Engineer: Which surface of the DNA mismatch repair protein MutT, from Bacillales, does this 83-residue minibinder cover?

The target sequence is: MSIIVGTGAVVQDADGRVLLLLRGKDPEMNKWSIPGGKVDPYETSQNAIVREVEEETGLRVQIERLLCIDETIRPEQEQHLLSLIYLVQAVSGEPENREPQKHAQMRWFAANELPPAAEIASFSQQALTLAFKQTESPIQPS

The starting binder is: SRGEGMTPEERREYVRRLIDNNVKAVEIVANKNDIPEEHEMLIEILARSIRKRLRFKFPARPELAEEAAEEFERRAREALARR

Structure prediction before any mutation:
Amino acid sequence: MSIIVGTGAVVQDADGRVLLLLRGKDPEMNKWSIPGGKVDPYETSQNAIVREVEEETGLRVQIERLLCIDETIRPEQEQHLLSLIYLVQAVSGEPENREPQKHAQMRWFAANELPPAAEIASFSQQALTLAFKQTESPIQPS
Amino acid sequence: SRGEGMTPEERREYVRRLIDNNVKAVEIVANKNDIPEEHEMLIEILARSIRKRLRFKFPARPELAEEAAEEFERRAREALARR
């Protein structure tokens, strides 16, 4: 089983909006997802996510923290994918859909503007929930 | 799918490979990330995944899920401690 380490980012702007990309390819074509990609062989996961966000969107970001880790097992390809998903803040750059062959659209969403869950890629759903939960209210005991 | 038709030996090998692969995954991520809190998050997620997979695959053997997850956690923490 080959183990693949990937990254993803919930990219926030100063107003607390998040940046999503409409997938133009399978898996989960036509669903909104967070930016991300594979970690290169000699690259830390932190450097990988900063690089991937800039490559896909033109934004420079600063990592705030790890939100969650998504696991995908693809038995037919003998692959085990682990995606480290970070909360990141946009600090500079002009947002641009830099990979239009992969992403049909790029768009900012406020929390109350998010697409329905059925239109969000499954691996992005938990990350978005966690990102907005921390913004609105700290986790309460009980 | 479910493990119907597996011999006990095939089941043991399946469980062994699952644990081994997940310990390897912890080691690979640790090579790319040196933050202990992130390693603990990974161990929790993989242990939960092991439980879920084995409860589905071998529903008549619920003890396998717990035993495998605990063994994975022990081996993963030991591997991290050797770094």

Analyst: Two binder helices lie across largely hydrophobic strands carrying the target's I3, V5, L66, I69, L82 and L84, with hydrogen bonds to its polar S45, E71, H80 and Y86. All structures and binding outcomes here are computed estimates, and none has been measured.

Engineer: In the binder's first helix, K32 rests against target V5 and V39 and hydrogen-bonds to the backbones of D40 and S45. What impact does K32H have on binding strength?

Analyst: Predicted strength increases greatly, and this mutant becomes the working design. H32 keeps both valine contacts and the S45 backbone bond, but bonds to the backbone of target E43 instead of D40. The site may prefer a shorter, mostly neutral side chain to a flexible, charged lysine.

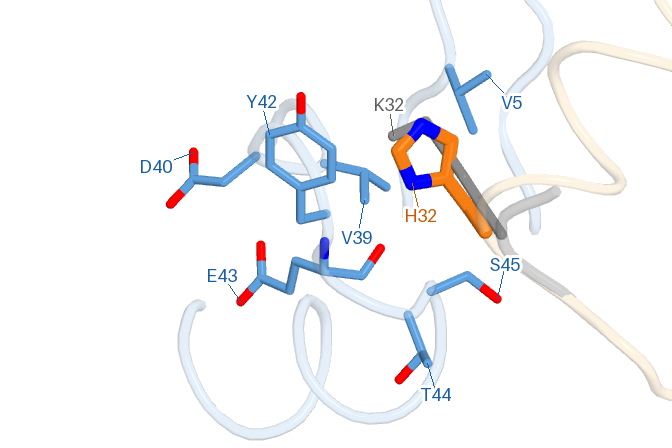
K32H near target V5, V39, D40, E43 and S45, with the old side chain gray, the new one orange and target residues blue. Only one of the repeated predictions is pictured each time, with dashes for its possible hydrogen bonds; the description keeps to bonds found in a majority of the models.

Engineer: Binder loop residue N33 hydrogen-bonds to target S45 and Y86. With N33S, is binding increased, decreased or unchanged?

Analyst: Increased, by prediction, so N33S is carried forward. S33 only grazes target S45, but binder I35 and E38 now reach target Q46, and E38 meets target L84. Binder V29 and I45 lose their packing against target L84 and I69, respectively. The smaller serine perhaps lets its neighbors settle more favorably.

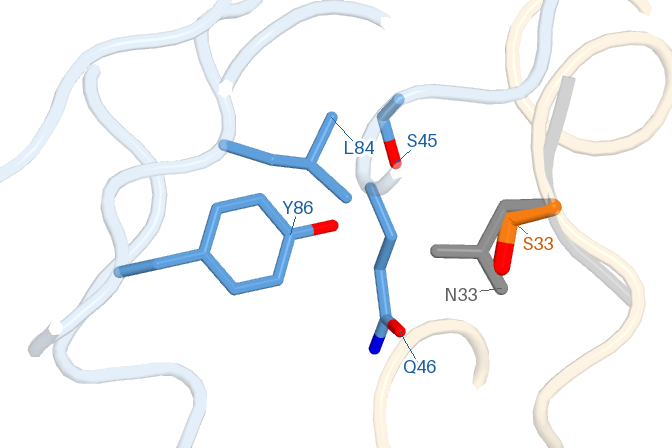
N33S with target S45, Q46, L84 and Y86.

Engineer: In the same loop, I35 leans on target Q46. Will the target be bound less tightly after I35H?

Analyst: No, about equally tightly in the model, and the working design keeps I35. Histidine also lies against Q46, suggesting that this polar neighbor does not need a hydrophobic partner.

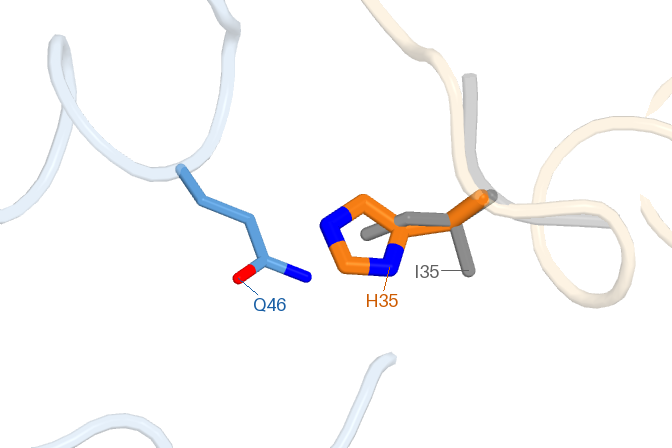
I35H beside target Q46.

Engineer: Binder H32 touches target V5 and V39 and bonds to the E43 and S45 backbones. What does the reverse mutation, H32K, do?

Analyst: Computed binding strength decreases, so H32 stays. Lysine retains the valines and S45 but loses the E43 bond. Other contacts rearrange, with binder V29 moving from target L82 to L84. Lysine again seems the poorer fit.

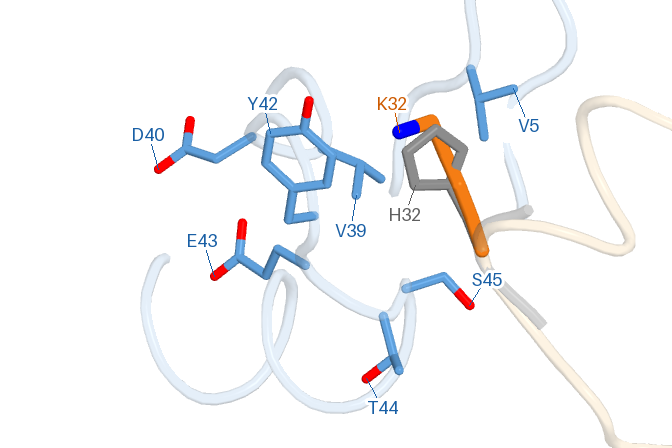
H32K among target V5, V39, E43 and S45.

Engineer: In the binder's second helix, L42 nestles against target I69 and L82. How would you classify the effect of L42M?

Analyst: Predicted binding is sharply decreased, and L42 is retained. Methionine only brushes I69 and loses L82. Both side chains are hydrophobic, so leucine's branched shape is probably what lets it meet both partners.

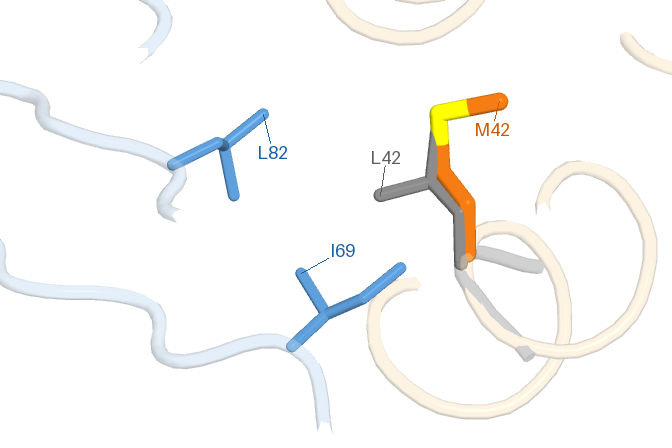
L42M with target I69 and L82.

Engineer: Binder I28, in the first helix, contacts target I3. Does I28T loosen binding?

Analyst: No, expected binding is about as tight, and I28 stays. Threonine still touches I3, plausibly because it branches like isoleucine and offers a methyl group.

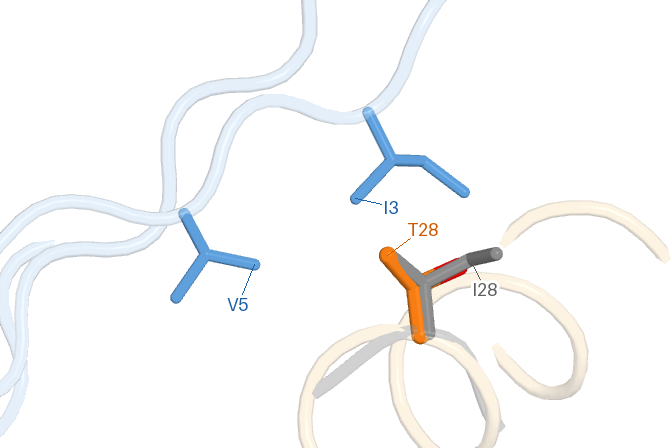
I28T near target I3 and V5.

Engineer: In the working design, N21 on the first helix only grazes target I3, and I45 on the second only grazes target I69. What is the impact of N21H with I45V?

Analyst: Modelled binding strength increases, and both mutations join the working design. H21 lies against target M1, I3 and H80 and hydrogen-bonds to H80. V45 lightly touches target I69 and E71, while binder L46 gains contact with target L82. The histidine ring offers both packing surface and a polar atom, which may help, but neither mutation can be credited alone.

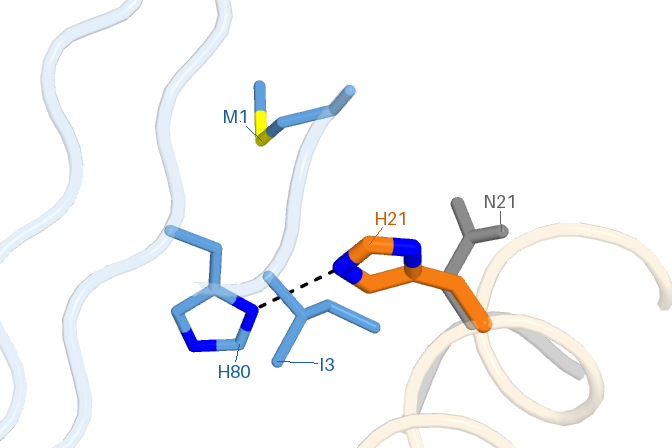
N21H with target M1, I3 and H80.

Engineer: Take that second-helix L46, resting on target L82. Does L46Y leave binding increased, decreased or unchanged?

Analyst: Greatly decreased in the prediction, so L46 remains. The mutant cannot be placed reliably on the target, leaving no contacts to interpret. Tyrosine may simply be too bulky here.

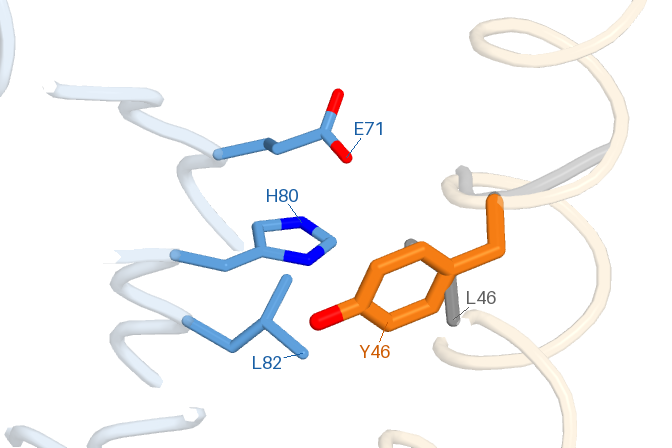
L46Y laid onto the working design's pose, near target E71, H80 and L82.

Engineer: Binder L42 still bridges target I69 and L82. Will the target be held less tightly after L42Y?

Analyst: Yes, far less tightly by prediction, and the mutation is dropped. The tyrosine meets target L66, I69 and L84, and the binder shifts. Its H21 loses packing on target M1 and I3 and trades its hydrogen bond from target H80 to E71. Accommodating the large ring seems to disturb the other helix too.

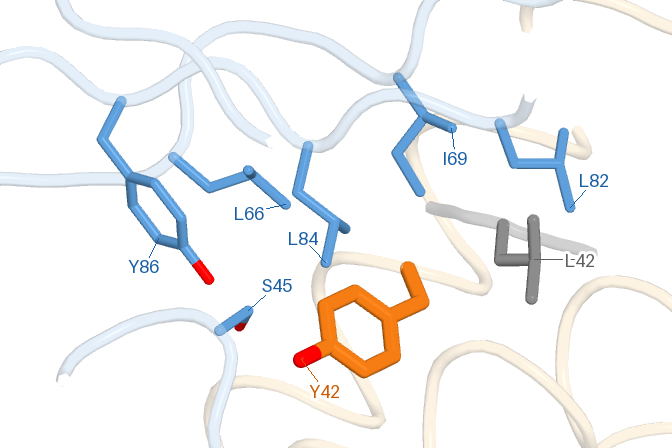
L42Y amid target L66, I69, L82, L84 and Y86.

Engineer: With binder I28 on target I3, and binder L42 on target I69 and L82, what do I28V and L42H do together?

Analyst: Computed binding strength falls steeply, and neither is kept. No dependable bound arrangement emerges. A polar ring facing hydrophobic residues is a plausible cause, consistent with the other L42 mutants, though I28V could contribute.

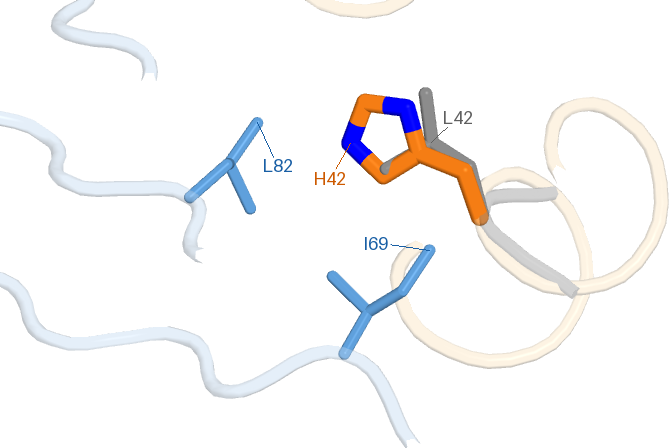
L42H laid onto the working design's pose, beside target I69 and L82.

Engineer: Binder H32 has its contacts with target V5 and V39 and the E43 and S45 backbones. How do you classify H32S?

Analyst: Predicted binding is essentially unchanged, and the working design keeps H32. Serine preserves only the backbone-to-backbone bond with S45, so the contacts do not explain this tolerance. It suggests that the earlier gain owes more to removing lysine than to histidine's own interactions.

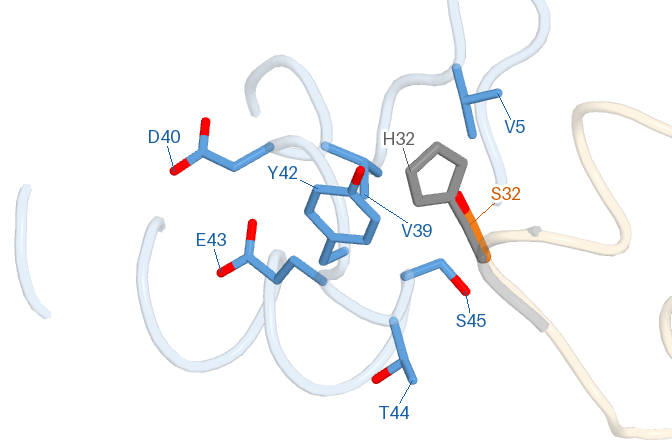
H32S with target V5, V39, E43 and S45.

Engineer: Binder H21 engages target M1, I3 and H80, and binder L46 touches target L82. Is binding looser after H21L with L46K?

Analyst: Yes, much looser in the model, so both are discarded. L21 has no lasting contact, and K46 forms a salt bridge with target E71 in place of the L82 packing. Binder K24 and A25 lose target I3, and binder S49 loses its bond to E71. The charge pair apparently cannot repay those losses, though the mutations' shares cannot be separated.

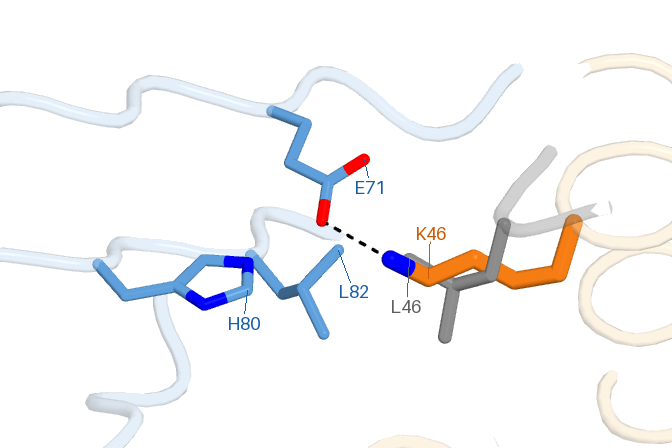
L46K near target E71, H80 and L82.

Engineer: On the binder's second helix, M41 lies along target L66, L67, C68 and I69, while V45 skims target I69 and E71. What impact does M41F with V45L have?

Analyst: Expected binding strength decreases, so M41 and V45 remain. F41 reaches only L66 and I69. L45 now presses on I69, but binder L46 loses target L82. A rigid ring may follow the strand less well than flexible methionine, or the larger leucine may nudge the helix away.

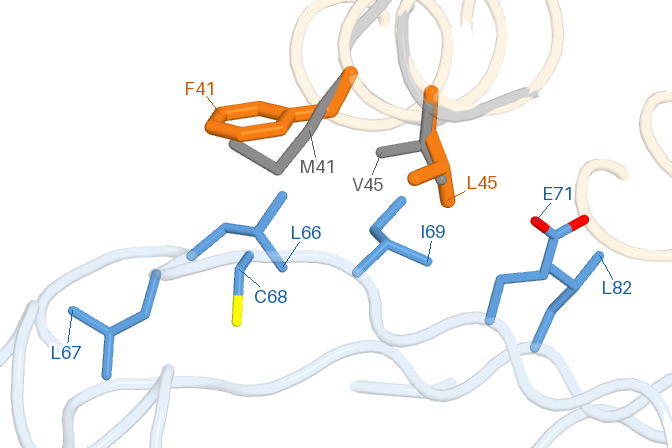
M41F and V45L with target L66, L67, C68, I69, E71 and L82.

Engineer: Binder E38, also in the second helix, hydrogen-bonds to target Q46 and Y86 and lies against L66, L84 and Y86. Is binding increased, decreased or unchanged by E38W?

Analyst: Decreased, as computed, and E38 is kept. Tryptophan contacts target L66, I69 and L84 but makes neither hydrogen bond. Glutamate probably suits this mixed patch because its carbon chain packs while its carboxylate accepts hydrogen bonds.

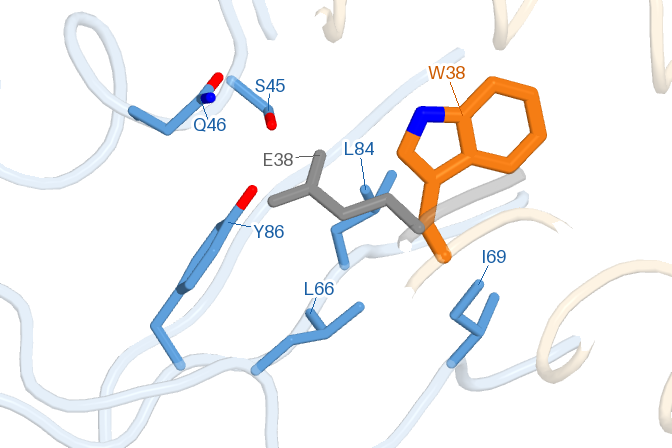
E38W among target Q46, L66, I69, L84 and Y86.

Engineer: Binder R61 sits in a loop with no consistent target contact. Will R61H weaken binding?

Analyst: No, predicted binding is about equally tight, and R61 stays. Histidine does not engage the target either, which likely explains why little changes.

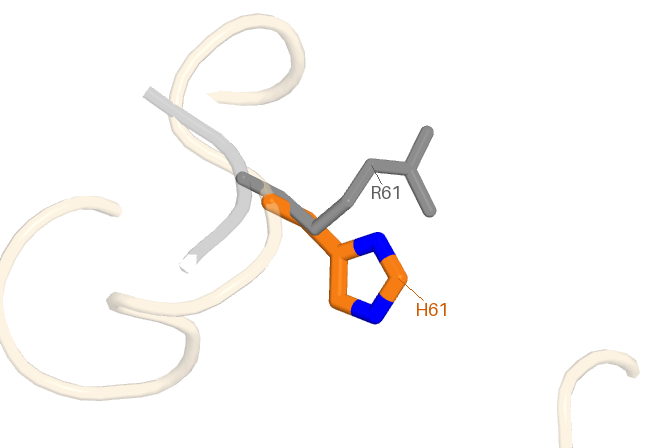
R61H, with no target residue close enough to be drawn.

Engineer: Binder I28 still rests on target I3. What does I28T do now that the working design carries H21 and V45?

Analyst: Modelled binding strength is again practically unaffected, and I28 is retained. Threonine keeps the I3 contact, so a smaller branched side chain appears sufficient in both settings.

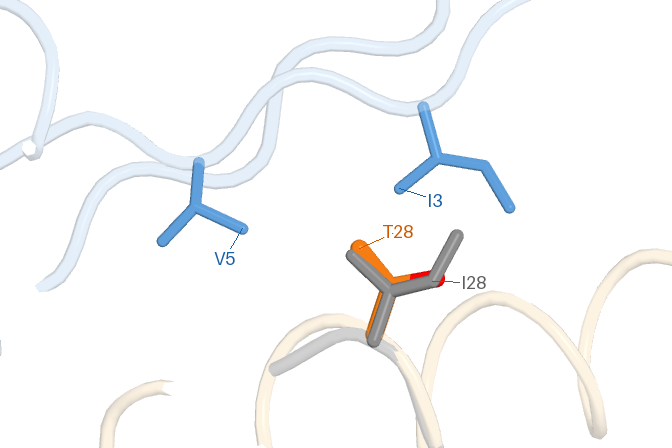
I28T beside target I3 and V5.

Engineer: Which design is best overall?

Analyst: The working design with N21H, K32H, N33S and I45V. It is predicted to bind far better than the start, with a confidently modelled interface.

Its sequence is: SRGEGMTPEERREYVRRLIDHNVKAVEIVANHSDIPEEHEMLIEVLARSIRKRLRFKFPARPELAEEAAEEFERRAREALARR

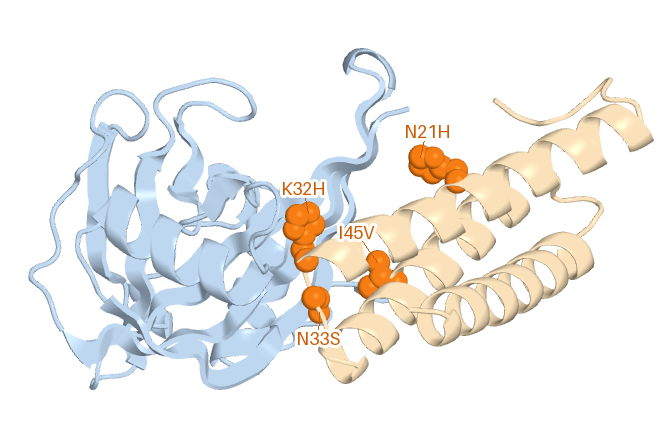
The whole final complex, with the target pale blue, the binder pale orange and side chains that differ from the start as orange spheres.

Engineer: What does this target want from a binder?

Analyst: The predictions favor closely fitting, non-aromatic hydrophobic side chains on the binder's second helix: L42 against target I69 and L82, L46 against target L82, and probably M41 along target L66 to I69. Position 42 looks especially strict, since even methionine fares badly.

Around that core, they favor side chains that both pack and hydrogen-bond: binder E38 at target Q46 and Y86, and binder H21 at target H80, although the evidence for H21 comes from paired mutations. Binder K24, A25 and V29 add packing and S49 bonds to target E71, but their preferences are untested.

The binder has more freedom elsewhere, accepting threonine at 28, histidine at 35 or 61, and histidine or serine at 32. At 33, small serine is preferred to asparagine. The predictions argue against lysine at 32, tyrosine at 42 or 46, and trading the hydrogen bonds of E38 for tryptophan's bulk.